The part of the target that this binder covers is a patch of strands with loops beside them. The strands offer leucine, alanine and valine, while the loops and strand ends bring acidic residues, a couple of arginines and stretches of reachable backbone. The target is Cupin, from Actinomycetes, possibly shown here as a single domain. The binder is a nanobody, which reaches the patch with its three CDR loops. Everything that follows is computed, not measured: a structure prediction model supplies the structures, and its scoring of each variant's interface supplies the changes in binding. Residues are numbered sequentially along each chain as shown.

The target sequence: MTDSDAHDDGVILDDLLREAAADAAGALWRLTGDDRQLDANVVRLRPDATVAEHVEPDLDVLVVGLSGEGALRCAGTLHDLRPGVLRLLPRGAARGVSAGPDGVVYLTVHRRRPGLAIRPRP
The starting nanobody, our first parent sequence: EVQLQASGGGLVQAGGSLRLSCAASRSLTDLPYMGWYRQAPGKQRELVASISLFSRTRYPDSVKGRFAISRDNAENTVYLQMNSLKPEDTAVYYCNTKDFDRREFWGQGTQVTVSS

Predicted structure:
């Protein structure tokens, strides 16, 4: 029996934010594990920072607001991003993020990206 | 690119009220942030009120309870209602906006003068 690394399988958000460097940004935490079926990231944007508009062609992405506030753009429409927002960004839609004056922290969740290994079918 | 037109300044007695307007050349529904700032002679420009696209407002303690920011998407206009004015509120007032990419755009100032 091998214990899972608790930091790799989960995180307490308040501890993560307290322990992060004051200027840390980007993915503060990522779900790991060789058998995981999901990818998940806790992302922090600094005040007034942005994620440039881009398209994810293959994956629906669930976004959950955790701290601070900002705006999501999805398919040309601006949506709120703040604690308690849950929003699906459908694959193929252009999306971006604009952080407000205090920055924003959010979670992304999606299915694990396919690797190079393909399981044979019977 | 956003052009902003501020108006509504003037001379008013202490205790009086004034409403400033800021008309935007682009739909307010595309602008996550609208704000009012002021600058008195010899002082730094300071935030007076801001409003997000989602109606979250911010005020410094010096004006909280006396000033109210609001938005009218149909008129592409943001307002600053200033009540219980004090001589210390005398300043040039500026509106600004930030677009989704956080680029800032500023209007011309409008003078507010509060006499005792």

In this parent, Phe100 in CDR3 lies over the target's Leu78 and neighbouring strand residues, while arginines in CDR2 and CDR3 pair with the target's acids.

Characterise the effect of Pro32Ser/Lys98Arg/Arg102Gln on binding to the target. Binding is predicted to suffer badly, so the parent sequence stays. In the parent, Pro32 in CDR1 packs against the target's Leu78, and Lys98 and Arg102 in CDR3 both form salt bridges with the target's Asp48. For the variant, the model finds no placement it trusts, so there are no new contacts to read and no way to say which mutation does the harm.

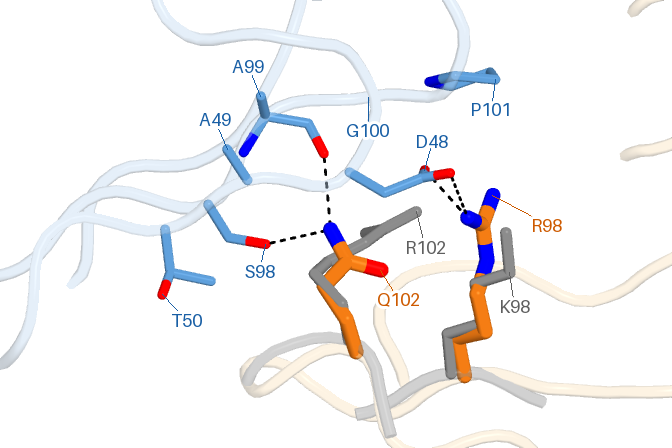
Arg102Gln and Lys98Arg near the target's Asp48, Thr50 and Ser98, with the old side chains in gray, the new ones in orange and the target's residues in blue. The close-ups each come from a single predicted structure, whose polar contacts are dashed; the description keeps to bonds found in a majority of the models.

Does Pro32Thr/Lys98Arg/Arg102Gln confer improved recognition of the target? Yes, recognition is predicted to improve, and all three mutations enter the parent sequence. Arg98 keeps the salt bridge to the target's Asp48. Gln102 gives up its own salt bridge there, but its side chain hydrogen-bonds to Ser98 and to the backbone of Asp48, Ala49 and Ala99, probably because an uncharged polar group suits this exposed backbone. Thr32 only grazes Ala71 and Leu78. Yet threonine in place of serine at 32 is all that separates this variant from the previous one, and the contacts don't explain so large a difference.

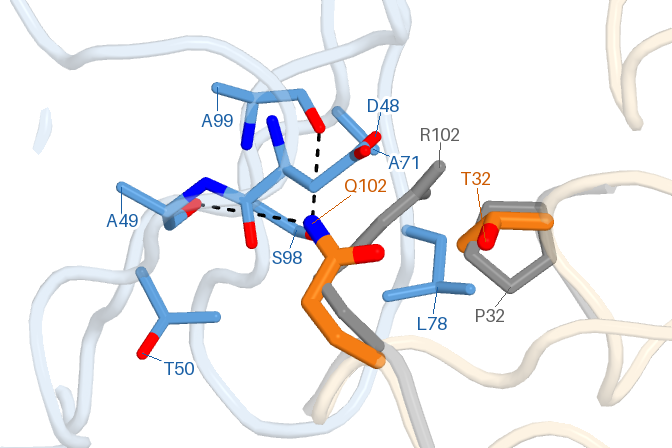
Arg102Gln and Pro32Thr beside the target's Asp48, Ala49, Ala71, Leu78 and Ser98.

I wonder if you could help me understand the effect of Arg98Thr/Phe100Leu on how well the binder recognises the target. Recognition is predicted to suffer badly, and the parent sequence is kept. Both residues sit in CDR3. Arg98 holds the target's Asp48 by charge; Phe100 packs on Ala71, Arg73, Leu78 and the Gly96 to Ser98 strand, and its backbone hydrogen-bonds to Ser98. The variant has no reliable modelled pose. Threonine carries no charge to offer Asp48, which may be part of the trouble, but the two mutations can't be separated.

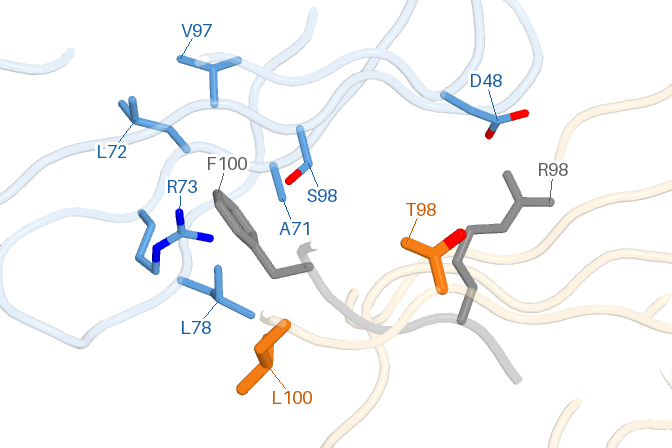
Phe100Leu and Arg98Thr around the target's Asp48, Ala71, Leu78 and Ser98.

How would Tyr33Arg/Glu104Asp change the binder's engagement with the target? It is predicted to strengthen engagement, and both mutations are carried forward. Tyr33, in CDR1, hydrogen-bonds to the target's Glu69 and packs on Gly100 and Pro101. Arg33 keeps the packing on Pro101 and trades the rest for a salt bridge with Asp48, a plausible gain, since a positive side chain suits an acidic neighbour. Position 104, in CDR3, has no steady contact with the target before or after, so its share is unknown.

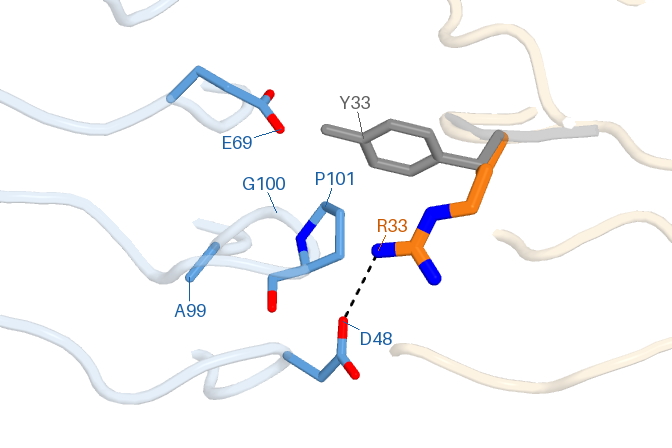
Tyr33Arg near the target's Asp48, Glu69, Gly100 and Pro101.

Characterise the effect of Thr29Ile/Leu53Met/Arg58Lys on binding to the target. Binding is predicted to suffer, though less severely than in the other setbacks so far, and the parent sequence stands. Residue 29, in CDR1, brushes the target's Leu78 either way, and residue 53, in CDR2, packs on Leu78 either way. The visible change is at 58, also in CDR2: Arg58 packs on Pro101 and forms a salt bridge with Asp102, whereas Lys58 keeps only the salt bridge. That lost packing may contribute, but the trio was tested together.

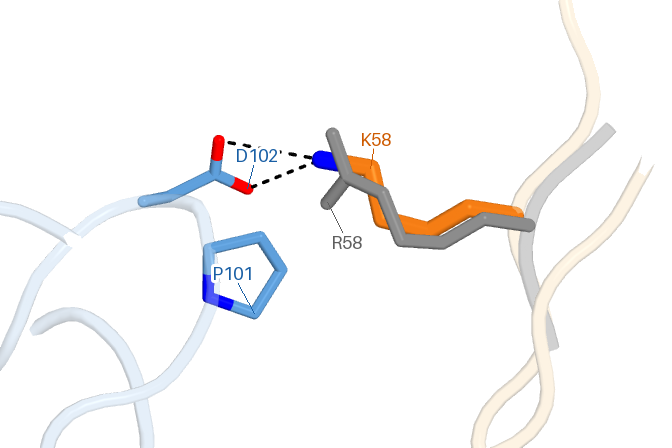
Arg58Lys beside the target's Pro101 and Asp102.

Does Arg56Glu/Phe100Tyr confer improved recognition of the target? No, recognition is predicted to worsen greatly, and the parent sequence remains. Tyr100 looks comfortable: it keeps most of the packing and the backbone hydrogen bond to Ser98, and its side chain adds hydrogen bonds to the backbone of Gly96 and Val97. In CDR2, however, Arg56 had bridged the target's Glu69 and Asp80, and Glu56 reaches only Arg82. Reversing the charge beside two acids is a likely cost, though the tyrosine isn't cleared of blame.

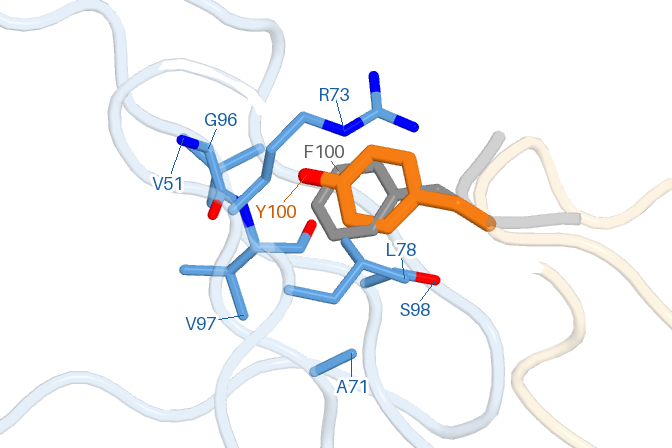
Phe100Tyr among the target's Ala71, Arg73, Leu78, Gly96, Val97 and Ser98.

I wonder if you could help me understand the effect of Leu53Ile/Arg58Gly on how well the binder recognises the target. Recognition is predicted to suffer badly, and neither mutation is kept. In CDR2, Ile53 merely skims the target's Leu78, where Leu53 had packed. Gly58 has no steady contact at all, so the packing on Pro101 and the salt bridge with Asp102 both vanish. Glycine has no side chain to do either job, which probably matters here.

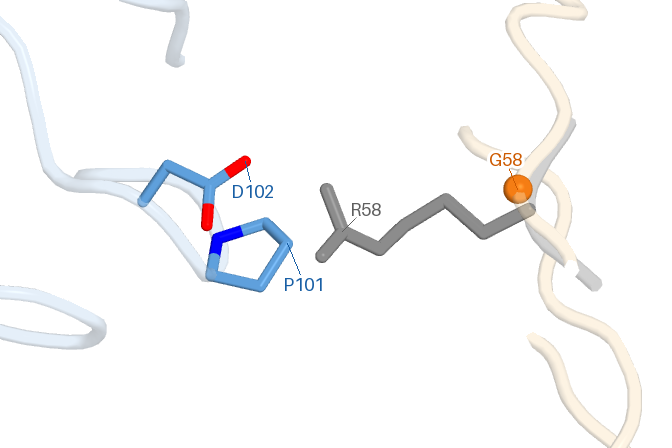
Arg58Gly beside the target's Pro101 and Asp102.

How would Leu53Ala/Arg98Val/Phe100Tyr change the binder's engagement with the target? It is predicted to weaken engagement greatly, so the parent sequence holds. Ala53 no longer reaches the target's Leu78, although neighbouring Phe54 now packs there. Val98 has no steady contact, and being uncharged it can't replace the salt bridge to Asp48, a likely part of the loss. Tyr100 loses Ala71 but gains side-chain hydrogen bonds to the backbone of Val51, Gly96 and Val97, and these evidently don't rescue the variant.

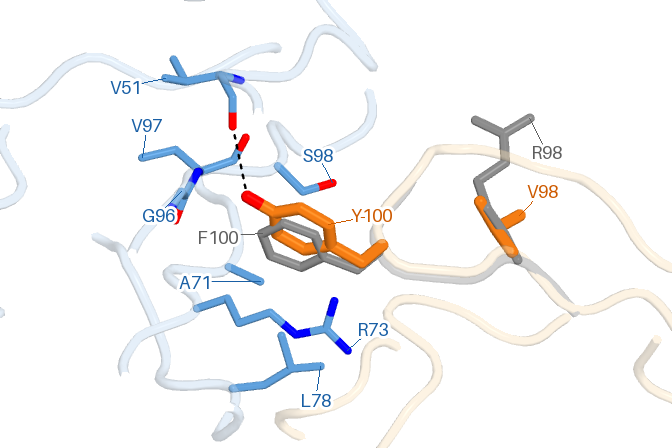
Phe100Tyr and Arg98Val near the target's Val51, Arg73, Leu78, Gly96 and Val97.

Characterise the effect of Arg56Asp/Phe100Tyr/Asp101Thr on binding to the target. Binding is predicted to suffer badly, and the parent sequence is unchanged. Asp56 now bridges the target's Arg82 but sits close to Glu69, where two negative charges should repel. Tyr100 packs only on Arg73 and Leu78, though its backbone hydrogen bond to Ser98 survives. Residue 101, in CDR3, makes only glancing contact in either form, and Gln102 loses its hydrogen bond to Ser98. The separate costs can't be told apart.

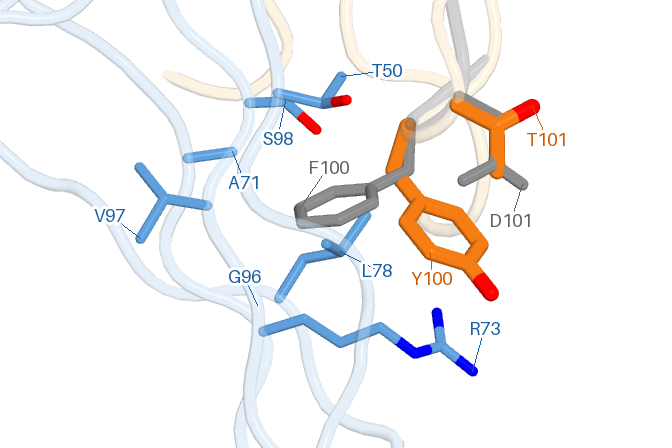
Phe100Tyr and Asp101Thr near the target's Thr50, Arg73, Leu78, Val97 and Ser98.

Does Leu53Val/Phe54Thr/Gln102Asn confer improved recognition of the target? No, recognition is predicted to worsen greatly, and the parent sequence stays. Val53 still packs on the target's Leu78 and adds His79. Phe54, also in CDR2, had packed on Ala71, His79 and Asp80; Thr54 touches only Asp80, with a hydrogen bond. Asn102 keeps its bonds to Ser98 and the backbone of Asp48 but loses Thr50 and the backbone of Ala99, perhaps because its side chain is shorter. Elsewhere, Arg33 drops its salt bridge with Asp48, and Arg56 drops the one with Asp80.

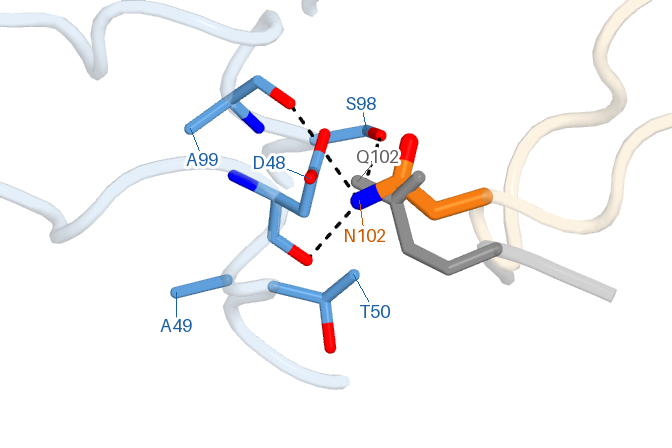
Gln102Asn near the target's Asp48, Ala49, Thr50, Ser98 and Ala99.

I wonder if you could help me understand the effect of Phe54Tyr/Arg98Ser/Gln102Ile on how well the binder recognises the target. Recognition is predicted to suffer badly, and nothing is carried over. The parent relies on Phe54 for packing, on Arg98 for the salt bridge with the target's Asp48, and on Gln102 for hydrogen bonds to Ser98 and nearby backbone. The model can't place the variant dependably, so the replacements can't be followed. Isoleucine's side chain can't form hydrogen bonds, one plausible contributor among three mutations.

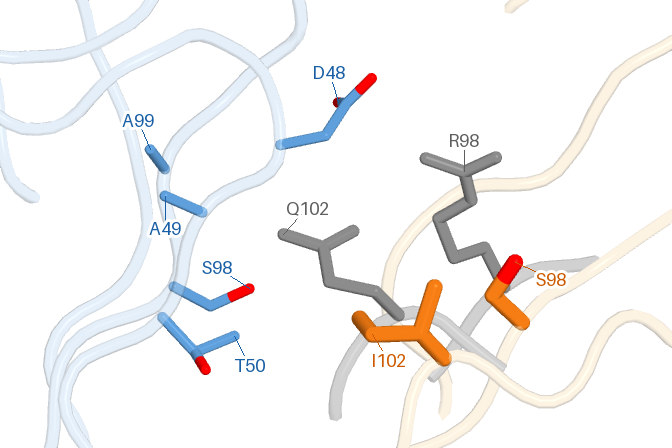
Gln102Ile and Arg98Ser, laid onto the earlier design's pose, near the target's Asp48, Thr50, Ser98 and Ala99.

How would Leu31Phe/Leu53Tyr/Asp99Glu change the binder's engagement with the target? It is predicted to strengthen engagement, and all three mutations join the parent sequence. Residues 31 in CDR1 and 99 in CDR3 have no steady contact with the target before or after. Tyr53 packs on the target's Leu78, as Leu53 did, and Phe54 beside it now packs there too. An aromatic ring may suit this greasy spot, but the contacts explain the gain only thinly, and no single mutation can claim it.

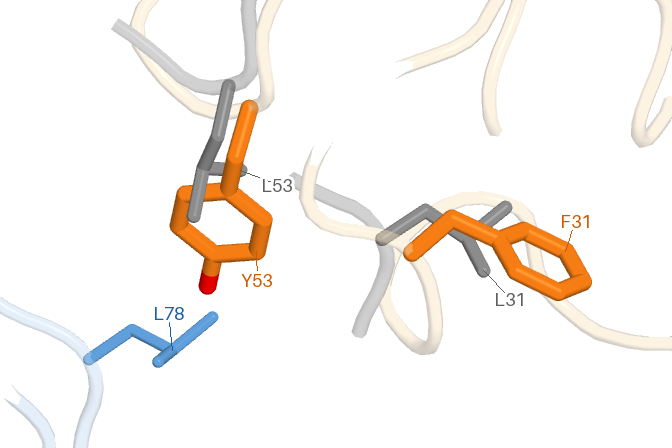
Leu53Tyr and Leu31Phe near the target's Leu78.

Characterise the effect of Arg33Glu/Arg58Tyr/Phe100Tyr on binding to the target. Binding is predicted to suffer badly, and the parent sequence is retained. Two arginines go at once: Arg33, which bridges the target's Asp48, and Arg58, which bridges Asp102. Phe100 loses its plain ring as well. No dependable pose emerges, so the new contacts are unknown. Glutamate at 33 would put a negative charge where the parent meets an acid with a positive one, a likely handicap.

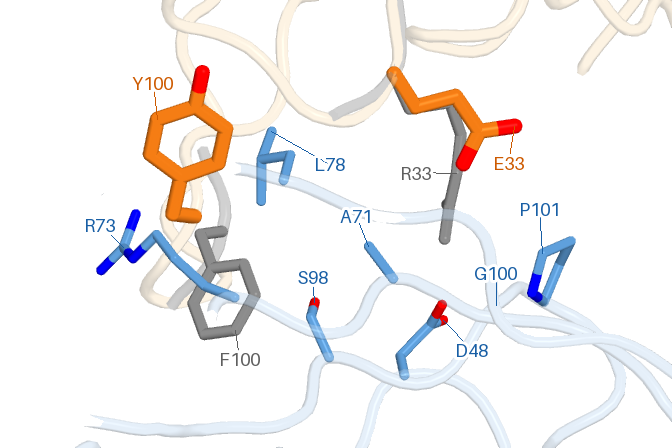
Phe100Tyr and Arg33Glu, laid onto the earlier design's pose, near the target's Asp48, Arg73, Leu78 and Pro101.

Does Thr32Tyr/Arg33Pro/Arg56Ile confer improved recognition of the target? No, recognition is predicted to worsen greatly, and the parent sequence is untouched. Thr32 makes only light contact, but Arg33 and Arg56 pair with the target's Asp48 and with Glu69 and Asp80. Proline and isoleucine have no charge with which to do that, which probably hurts. The modelled pose is too uncertain to show what replaces those contacts, or whether Tyr32 adds to the damage.

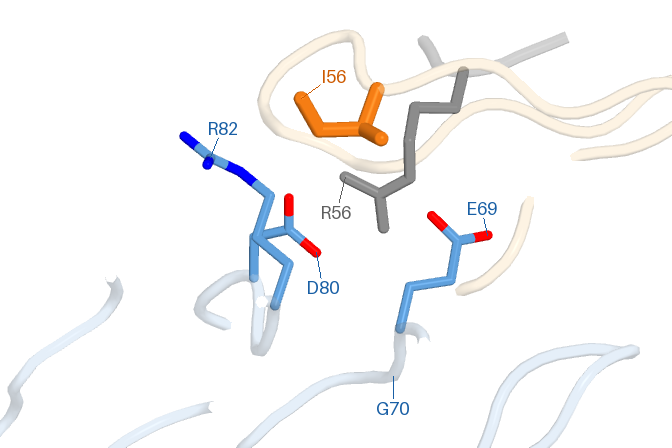
Arg56Ile near the target's Glu69, Gly70, Asp80 and Arg82.

I wonder if you could help me understand the effect of Arg56His/Phe100Glu/Asp101Tyr on how well the binder recognises the target. Recognition is predicted to suffer badly, and the parent sequence persists. Glu100 finds a salt bridge with the target's Arg73 and keeps the backbone hydrogen bond to Ser98, but it gives up the packing on Leu78 and the strand around it, a poor exchange for a charged group on a greasy surface, it seems. His56 hydrogen-bonds to Asp80 but leaves Glu69. Tyr101 barely reaches Glu53, and Gln102 loses several of its contacts.

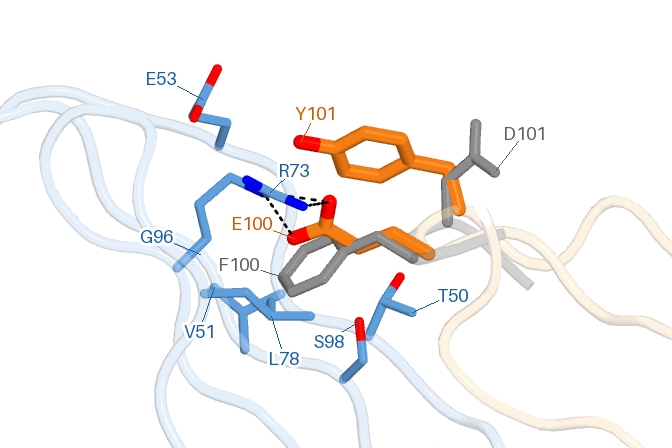
Phe100Glu and Asp101Tyr near the target's Thr50, Glu53, Arg73, Leu78 and Ser98.

How would Tyr53Ser/Arg58Val/Phe100Leu change the binder's engagement with the target? It is predicted to weaken engagement greatly, and the parent sequence stands. Leu100 still packs on much of the strand surface and keeps its backbone hydrogen bond to Ser98, but it loses the target's Leu78, which Ser53 also hardly touches. Val58 only grazes Pro101 and, being uncharged, can't pair with Asp102. Arg98 loses its salt bridge with Asp48 too. The damage is spread widely, so no one mutation can be singled out.

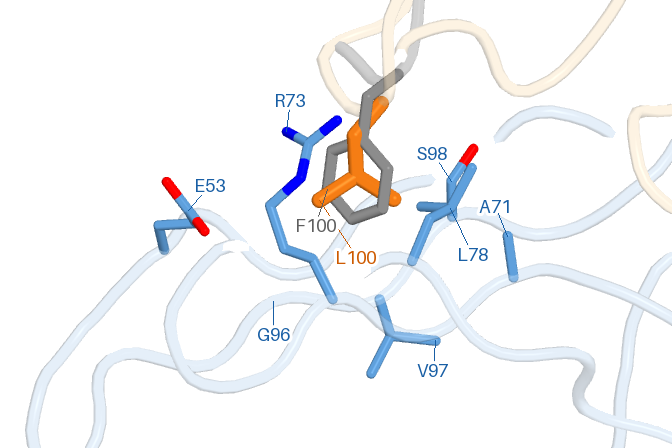
Phe100Leu near the target's Glu53, Ala71, Arg73, Leu78, Val97 and Ser98.

The best design overall is therefore the parent sequence as it now stands, with Phe31, Thr32, Arg33, Tyr53, Arg98, Glu99, Gln102 and Asp104 in place of the original residues. It is predicted to bind far better than the starting nanobody, and its modelled interface is a confident one.

The final sequence: EVQLQASGGGLVQAGGSLRLSCAASRSLTDFTRMGWYRQAPGKQRELVASISYFSRTRYPDSVKGRFAISRDNAENTVYLQMNSLKPEDTAVYYCNTREFDQRDFWGQGTQVTVSS

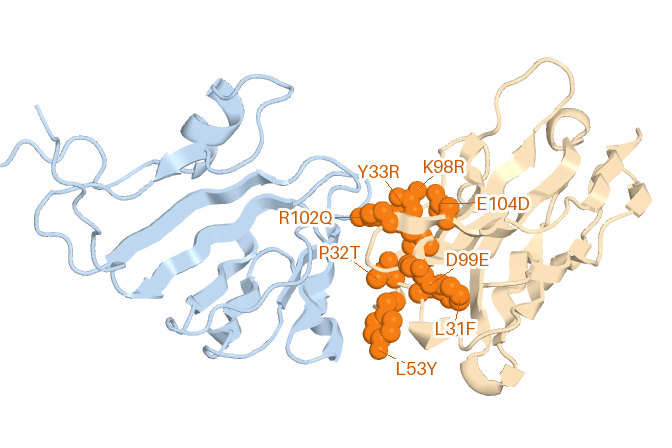
The whole final complex, with the target in pale blue, the binder in pale orange and the side chains that differ from the start as orange spheres.

So what does this target want from a binder? The predictions favour a greasy aromatic centre ringed by positive charge. At 100, phenylalanine covers Leu78 and its strand neighbours; every variant with tyrosine, leucine or glutamate there is predicted to do far worse, always alongside other mutations. Phe54 supports it, and losing it also coincides with large predicted losses. At 53, tyrosine sits in the best design, while smaller side chains do poorly in company.

Around that centre, arginine is the side chain to keep: at 33 and 98 for Asp48, at 56 for Glu69 and Asp80, and at 58 for Asp102 and Pro101. Lysine at 58 keeps the charge but is still part of a predicted loss. At 102, glutamine suits the exposed backbone near Asp48 and Ala99, and neither asparagine nor isoleucine appears in a variant that holds up. At 32, threonine is clearly favoured over serine, for reasons the contacts don't show.

What the predictions advise against is acid facing Asp48, Glu69 or Asp80, uncharged replacements for the arginines, and charge at the greasy centre. Extra hydrogen bonds are no guarantee either, as the tyrosines at 100 show. Most of these mutations travelled in groups, so they are best held as well-supported suspicions, to be tested one at a time.